# Reading a minibinder's interface, side chain by side chain

Our target is a glycosyltransferase 2-like domain-containing protein from Lactococcus.

Target sequence: MNKKLVNCIIPVYNVGRYLVDAVDSITHQTIGFDNINLVIINDGSTDNSQEVIESLRFLYPSIVVITQENQGVSAARNAGLDFCFENFSAPYTCFIDGDDKYDTRHLETLIAFFKQYEKRMKNSKYWMNKLFLMRYLFQYVHLKNKKDFIILTKL

The starting design, an 87-residue minibinder: DDDDDDDEEFSEKAVRILKIVGEMLAKQLIRRAKAKGKKSVSEAEIEAKIEEVMREKGFEKLSKKKQKQIIDIFKDVIDEVVEEDNN

Predicted structure:
Amino acid sequence: MNKKLVNCIIPVYNVGRYLVDAVDSITHQTIGFDNINLVIINDGSTDNSQEVIESLRFLYPSIVVITQENQGVSAARNAGLDFCFENFSAPYTCFIDGDDKYDTRHLETLIAFFKQYEKRMKNSKYWMNKLFLMRYLFQYVHLKNKKDFIILTKL
Amino acid sequence: DDDDDDDEEFSEKAVRILKIVGEMLAKQLIRRAKAKGKKSVSEAEIEAKIEEVMREKGFEKLSKKKQKQIIDIFKDVIDEVVEEDNN
């Protein structure tokens, strides 16, 4: 009941023009926004990204915002991961691009694929574990177009 | 610019934030209408959504003049976004 299903981490750098669409698409996922921990990392944006983030938090107070000096997308993603591991117990984590728009079944579909893979691994003595699964999904999703993102099992 | 409005006006930043919120509300309304197979968002649906947000955010505690300003901003932005989505 109190357990969220997925952490969504959005690194933001100068994407204010697109961020409304990106977040709107996450708030209406079929798994339900109440099942999502949304964490936005403002990586030192110089456009209107911060005003957009403030507007989003006004409408959705549960959104977590972390502001930092610009250090690049990898550092922003790591800041989001550190926060989620320290503060949330959701079993899945993914990265969301702040300049994209996601299908309403996107998270549902990814989680369903991950659950099927977990079941197969549990029934096998194959040495792949959660760490290997997350690296595999990370590489596979990251190699796709703008709709690619990662589902991570909480470490 | 009206002298009577100076005591009741929102800052430029507050107005920009309210416009962005209005854009989000419009997207919510359009998505809901499309999910129901509707071609457009009705004025009644727009007004109902605005009333819901006004209550949820406690805007009903503001002066009636400020409440009207917020409603007008939301309605103007939502009408514009909905009309652009229709074509």

Every structure and every effect on binding described here is computed, not measured.

The binder lays its second helix across a mostly helical patch of the target. Binder Ile17, Ile20, Val21 and Met24 cover a surface that includes target Val20, Val52, Ser55, Leu56, Phe58 and Leu59. On either side, binder Lys13, Arg16, Lys27 and Arg31 form salt bridges with acidic target residues.

Each design makes changes to the binder and is compared with its parent, the best design so far.

## 1. Ile20Phe and Phe59Tyr

Ile20, on helix 2, rests against target Val52 and Ser55, while Phe59, in a loop, meets target Phe58. Would this design outcompete the parent?

Result: No, it is predicted to lose badly.

It has no reliable modelled placement on the target. A ring at 20 may crowd the helices, or the hydroxyl at 59 may suit a nonpolar contact poorly.

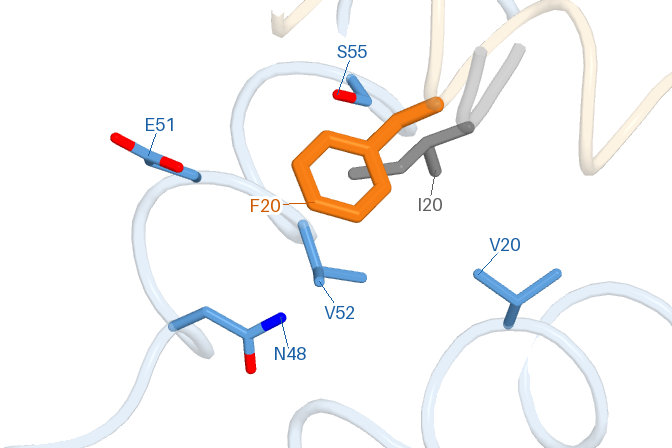
Ile20Phe near target Val20, Glu51, Val52 and Ser55, with the old side chain gray, the new one orange and target residues blue. In every panel, a dashed line is a polar contact in that particular model; the text follows the consensus of the predictions, so the two can differ.

## 2. Lys13Ile and Val21Ser

Lys13 forms a salt bridge with target Glu54, and Val21 touches target Ser55 and Phe58. Are these changes worth making?

Result: Probably not; binding is predicted to fall sharply.

No dependable complex emerges. Isoleucine cannot pair with a carboxylate and serine offers little nonpolar surface, so either could be responsible.

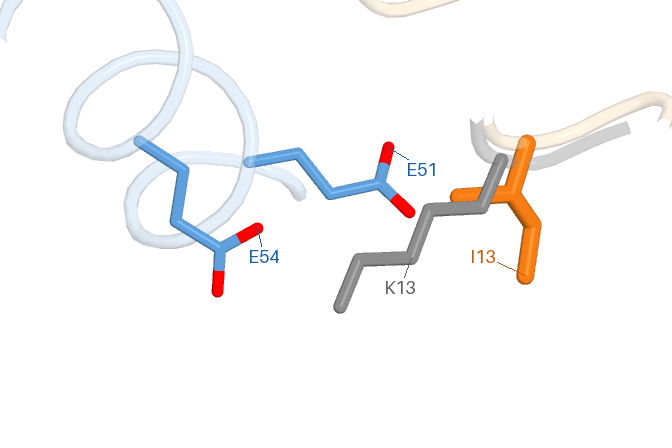
Lys13Ile laid onto the parent's pose, beside target Glu51 and Glu54.

## 3. Lys13Asn and Phe59Tyr

In the parent, Lys13 pairs with target Glu54 and Phe59 leans on target Phe58. True or false: this design no longer binds as well?

Result: True, it is predicted to bind far less well.

Its position on the target is uncertain. Asparagine is polar but probably lacks the reach and charge to replace lysine, though Phe59Tyr may also contribute.

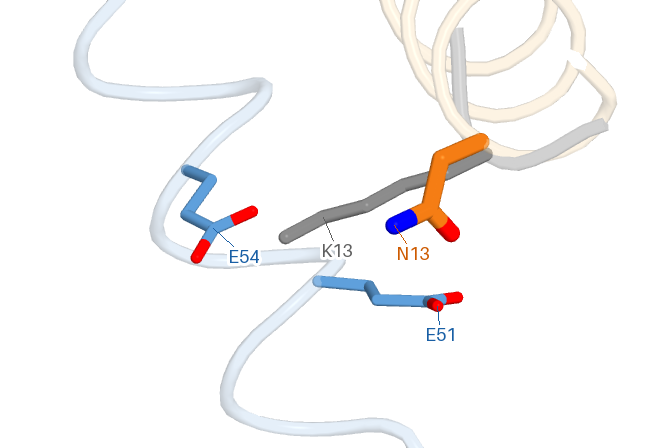
Lys13Asn overlaid on the parent's pose, with target Glu51 and Glu54.

## 4. Leu25Phe and Gln28Tyr

On helix 2, Leu25 just grazes target Leu59, and Gln28 hydrogen-bonds to target Tyr60. What is the expected effect on binding?

Result: Negative, and strongly so.

The binder finds no convincing fit. Two rings about a helical turn apart may be too bulky here, and tyrosine may not reproduce glutamine's hydrogen bond.

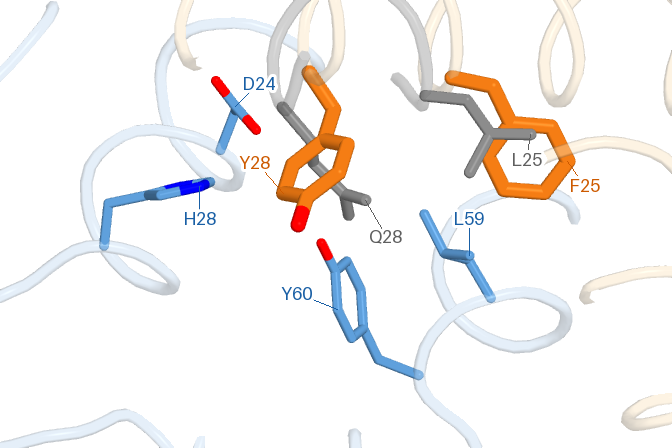
Gln28Tyr and Leu25Phe near target Asp24, His28, Leu59 and Tyr60.

## 5. Lys27His and Gln28Arg

Lys27 lies against target Val20 and Asp24 and forms a salt bridge with target Asp21. Its neighbour Gln28 bonds to target Tyr60. Which way does affinity move?

Result: Downward; a steep drop is predicted.

The pose is too uncertain to read. Histidine, shorter and mostly neutral, probably gives up the salt bridge, and a positive charge one position along need not restore it.

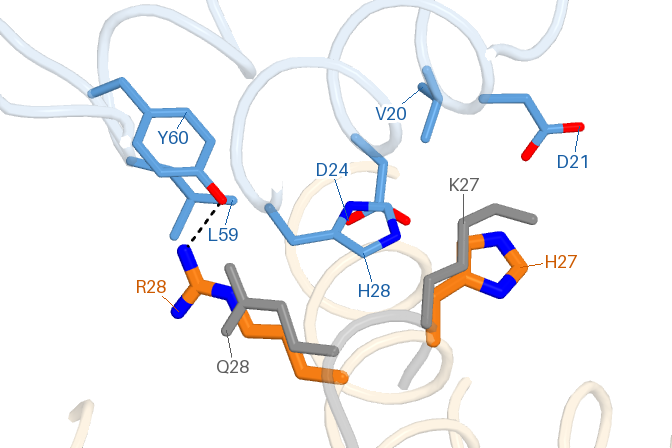
Lys27His and Gln28Arg with target Val20, Asp21, Asp24 and Tyr60.

## 6. Ile17Val and Met24Ile

Ile17 touches target Ser55. Met24 spreads over target Val20, Asp24, Leu56, Leu59 and Tyr60. Would this design bind better or worse than the parent?

Result: Better, by prediction, and both changes carry forward.

Val17 stays against target Ser55 and adds a backbone hydrogen bond to it. Ile24 keeps target Val20, Leu56 and Leu59, trading Asp24 and Tyr60 for Ser55. Binder Ile20 now reaches target Glu51, while binder Lys27 leaves target Asp24. Compact, branched side chains may let the helix sit more snugly, but we cannot credit either change alone.

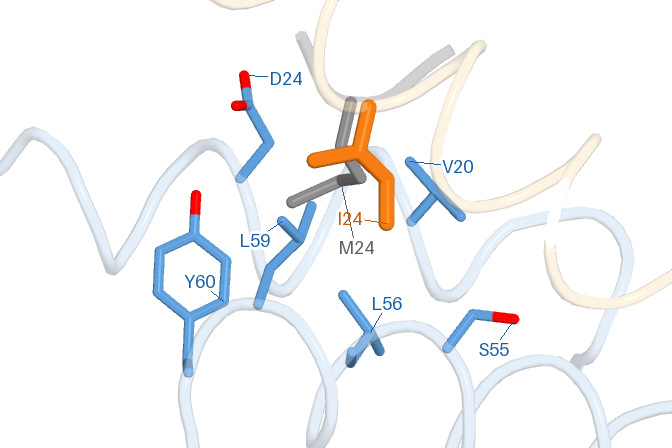
Met24Ile among target Val20, Asp24, Ser55, Leu56, Leu59 and Tyr60.

## 7. Val21Tyr and Phe59Trp

In the new parent, Val21 touches target Ser55, Phe58 and Leu59, and Phe59 meets target Phe58. Would this design win a competition for the target?

Result: No, the prediction puts it far behind.

Tyr21 keeps target Phe58 and Leu59 but loses Ser55, and Trp59 makes no lasting contact. Binder Leu25 and Lys57 come off target Leu59, while binder Gln28 moves onto it and Val17 meets target Glu51. The extra bulk plausibly shifts how the binder sits.

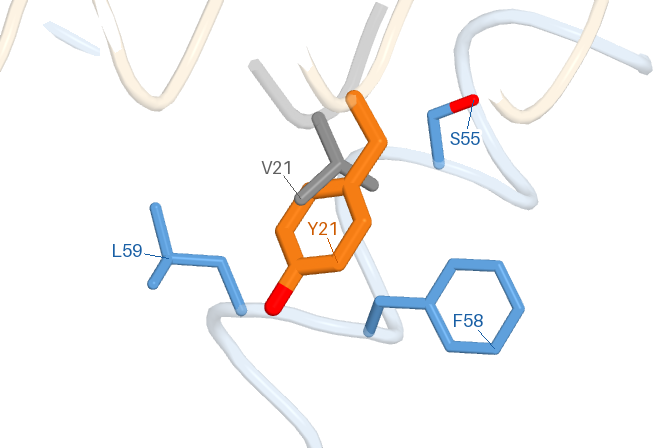
Val21Tyr beside target Ser55, Phe58 and Leu59.

## 8. Lys27Gly and Arg31Phe

Lys27 touches target Val20 and pairs with target Asp21. Arg31 pairs with target Asp24 and rests on target His28. Is this exchange worth it?

Result: Probably not; a large loss of binding is expected.

Gly27 has no steady partner, and Phe31 keeps only target His28. Losing the salt bridges is a likely cause, and glycine may also loosen the helix.

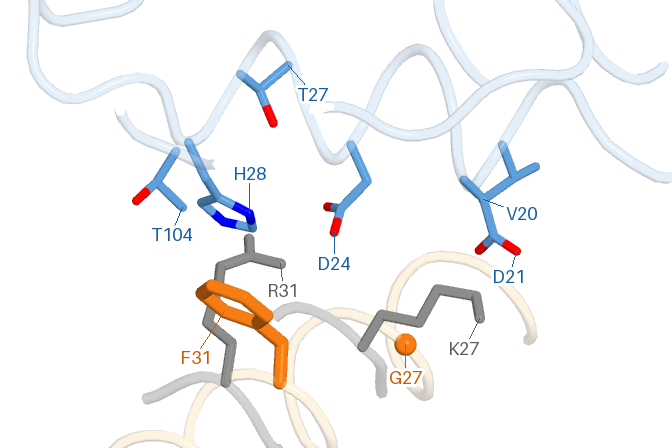
Arg31Phe and Lys27Gly near target Val20, Asp21, Asp24 and His28.

## 9. Lys13Leu and Gln28Asn

Lys13 and Gln28 make polar contacts far apart on helix 2, with target Glu54 and Tyr60 respectively. True or false: this design binds less well than the parent?

Result: True, and by a wide predicted margin.

No trustworthy pose appears. Leucine removes the charge, as isoleucine and asparagine did at 13. At 28 the amide survives, but one carbon shorter it may fall short of its partner.

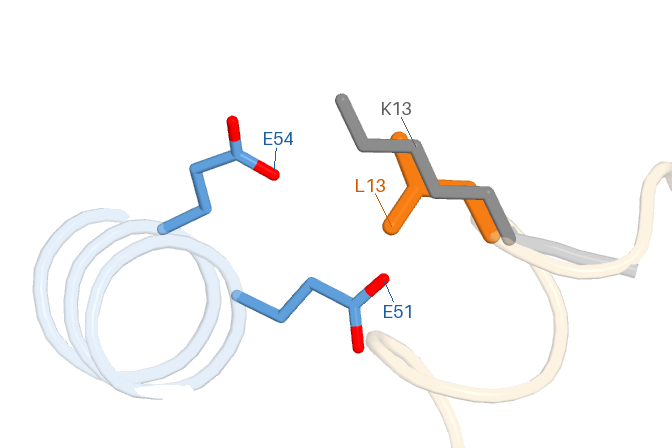
Lys13Leu placed on the parent's pose, near target Glu51 and Glu54.

## 10. Arg16Asn and Lys57Glu

Arg16 forms a salt bridge with target Glu51. Lys57, on helix 3, lies against target Phe58 and Leu59 and hydrogen-bonds to the Phe58 backbone. What is the predicted effect on binding?

Result: Negative, heavily so.

The modelled complex is unreliable. Asparagine cannot form the salt bridge, and glutamate cannot donate a hydrogen bond to a backbone carbonyl as lysine can. Either loss could matter.

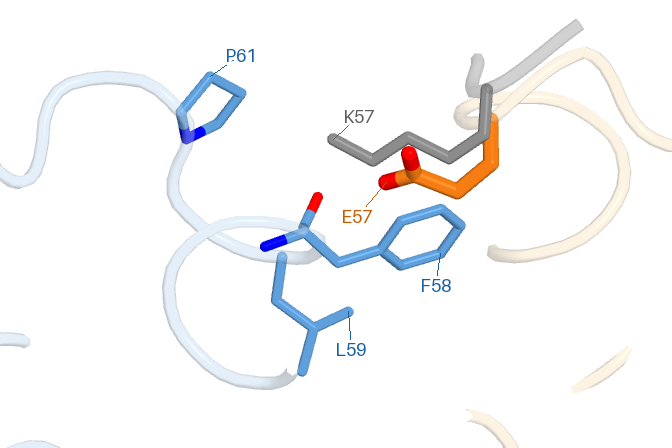
Lys57Glu next to target Phe58, Leu59 and Pro61.

## 11. Leu25Trp and Lys57Ala

Leu25 and Lys57 both touch target Leu59, and Lys57 also contacts target Phe58, including its backbone. In which direction does affinity shift?

Result: Downward, with a large fall predicted.

The binder has no well-defined seat. Alanine lacks both lysine's long chain and its amine, while tryptophan, like phenylalanine earlier, may be too large for position 25.

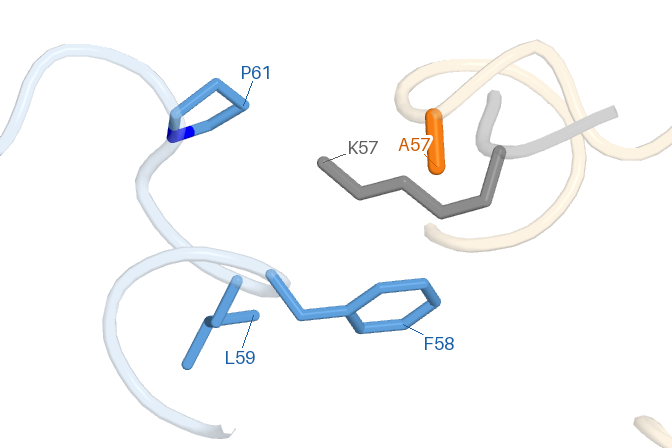
Lys57Ala with target Phe58, Leu59 and Pro61.

## 12. Arg16Glu and Ile20Trp

Arg16 pairs with target Glu51, and Ile20 sits against target Glu51, Val52 and Ser55. Better or worse than the parent?

Result: Much worse, according to the prediction.

There is no credible pose to inspect. Glutamate at 16 would face a like charge, and a ring at 20 may again crowd the helices.

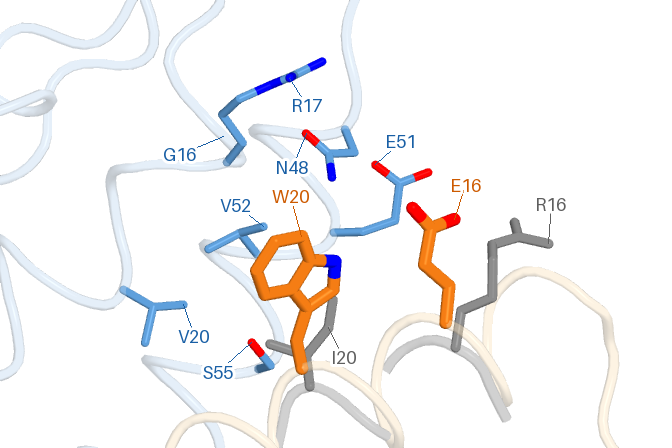
Ile20Trp and Arg16Glu near target Val20, Glu51, Val52 and Ser55.

## 13. Ile24Gln and Arg31Leu

Ile24 nestles among target Val20, Ser55, Leu56 and Leu59. Arg31 pairs with target Asp24 and touches target His28. Would this design outcompete the parent?

Result: No, it is expected to lose heavily.

Its placement is unresolved. An amide probably suits the largely nonpolar site at 24 poorly, and leucine at 31 cannot keep the salt bridge.

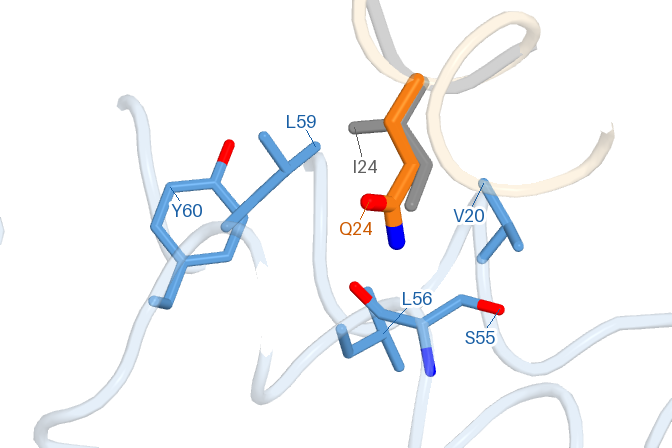
Ile24Gln laid onto the parent's pose, among target Val20, Ser55, Leu56 and Leu59.

## 14. Ile24His and Lys27His

Ile24 and Lys27 both touch target Val20. Ile24 also meets target Ser55, Leu56 and Leu59, while Lys27 pairs with target Asp21. Are the histidines worth having?

Result: Probably not; predicted binding drops a long way.

No clear binding mode emerges. Histidine may be too polar for 24, where methionine and isoleucine both fit, and too weakly charged for 27.

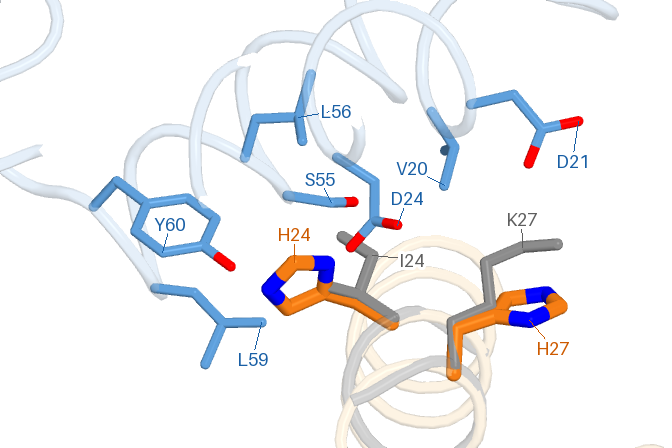
Ile24His and Lys27His overlaid on the parent's pose, near target Val20, Asp21, Leu56 and Leu59.

## 15. Val21Ile and Glu52Gln

Val21 touches target Ser55, Phe58 and Leu59. Glu52, on helix 3, has no steady target partner. True or false: this design binds less well than the parent?

Result: False; it is predicted to bind better, and becomes the parent.

Ile21 keeps the same partners, Gln52 still makes no lasting contact, and binder Lys13 now also touches target Glu51. An extra methyl group may fill the space at 21 without tyrosine's bulk. Removing a negative charge could also help against this acidic site, so the credit stays open.

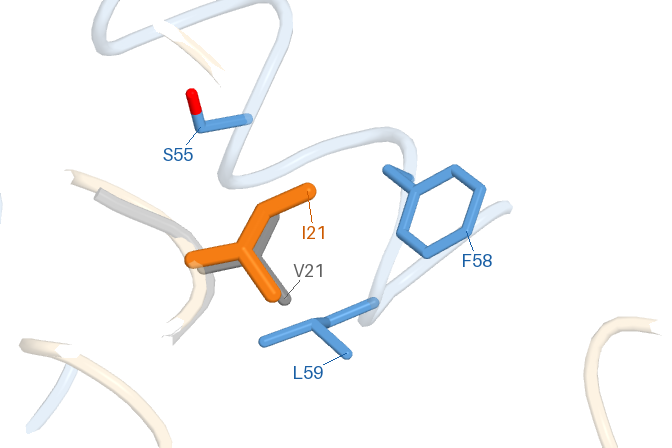
Val21Ile against target Ser55, Phe58 and Leu59.

## 16. Lys27Arg and Phe59Glu

Lys27 contacts target Val20 and Asp21, and Phe59 rests on target Phe58. How is binding expected to respond?

Result: Negatively.

Arg27 preserves both the packing and the salt bridge. Glu59 loses hold of target Phe58, although binder Val53 now touches that ring. The lost nonpolar contact at 59 is the likelier cause, but arginine is not tested alone.

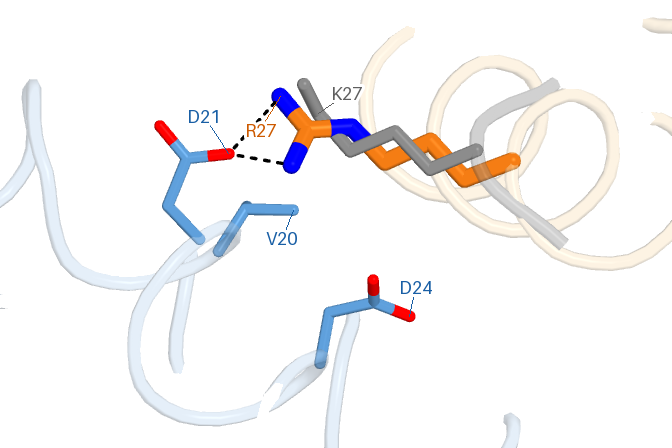
Lys27Arg with target Val20, Asp21 and Asp24.

## 17. Phe59Leu and Phe74Trp

Phe59 touches target Phe58, while Phe74, on helix 4, has no steady contact with the target. Which way does affinity go?

Result: Upward; a rise is predicted, and both changes are kept.

Binder Leu59 holds on to target Phe58, and Trp74 now reaches the same ring. Tryptophan's larger surface may close a gap, perhaps with the smaller leucine making room. Their separate contributions are unknown.

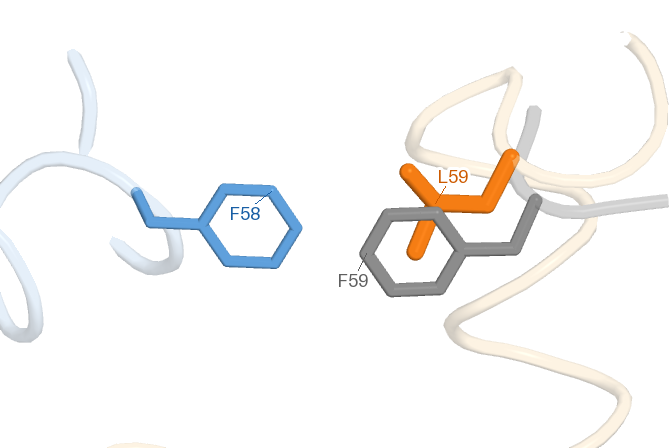
Phe59Leu beside target Phe58.

## 18. Gln28Glu and Arg31Asp

Gln28 hydrogen-bonds to target Tyr60. Arg31 pairs with target Asp24 and leans on target His28. Would this design bind better or worse than the parent?

Result: Far worse, as modelled.

Glu28 keeps the hydrogen bond, but Asp31 has no lasting partner. Binder Arg16 gains some packing on target Glu51. The missing salt bridge, together with new negative charges near target Asp24, probably explains the fall.

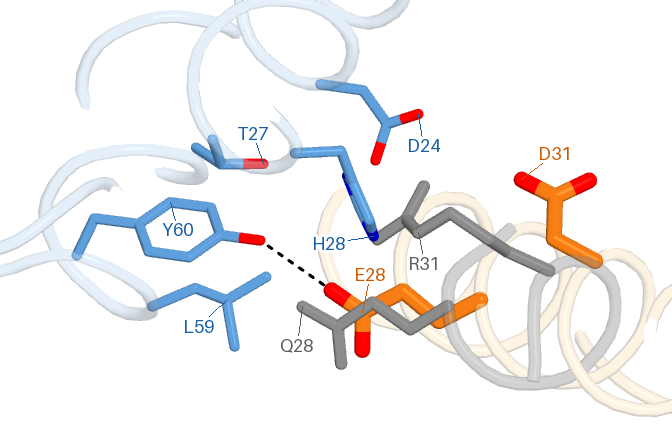
Arg31Asp and Gln28Glu near target Asp24, His28 and Tyr60.

## What this target wants

Design 17 is the best overall, carrying Ile17Val, Val21Ile, Met24Ile, Glu52Gln, Phe59Leu and Phe74Trp. It is predicted to bind far better than the starting design, with a confidently modelled interface.

Final sequence: DDDDDDDEEFSEKAVRVLKIIGEILAKQLIRRAKAKGKKSVSEAEIEAKIEQVMREKGLEKLSKKKQKQIIDIWKDVIDEVVEEDNN

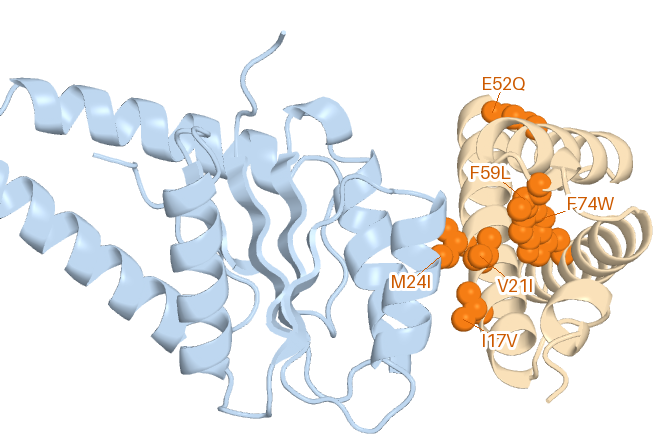
The final complex, with the target pale blue, the binder pale orange and the side chains that differ from the start as orange spheres.

Because the changes come in pairs, our lessons about single positions are inferences.

At the centre, the predictions favor branched, nonpolar side chains. Binder Val17, Ile20, Ile21, Ile24 and Leu25 cover target Val20, Val52, Ser55, Leu56, Phe58 and Leu59. Designs with rings at binder positions 20, 21, 24 or 25, or polar groups at 21 or 24, all fare poorly.

At the edges, they favor long, positive side chains: binder Lys13 for target Glu54, Arg16 for Glu51, Lys27 for Asp21 and Arg31 for Asp24. They also favor keeping binder Gln28 for its hydrogen bond to target Tyr60. Avoid neutralizing or reversing the charges, or adding acids nearby.

Around target Phe58, the predictions favor binder Lys57 bonding to the backbone, with binder Leu59 and Trp74 against the ring. Avoid alanine or glutamate at 57, and tyrosine, tryptophan or glutamate at 59.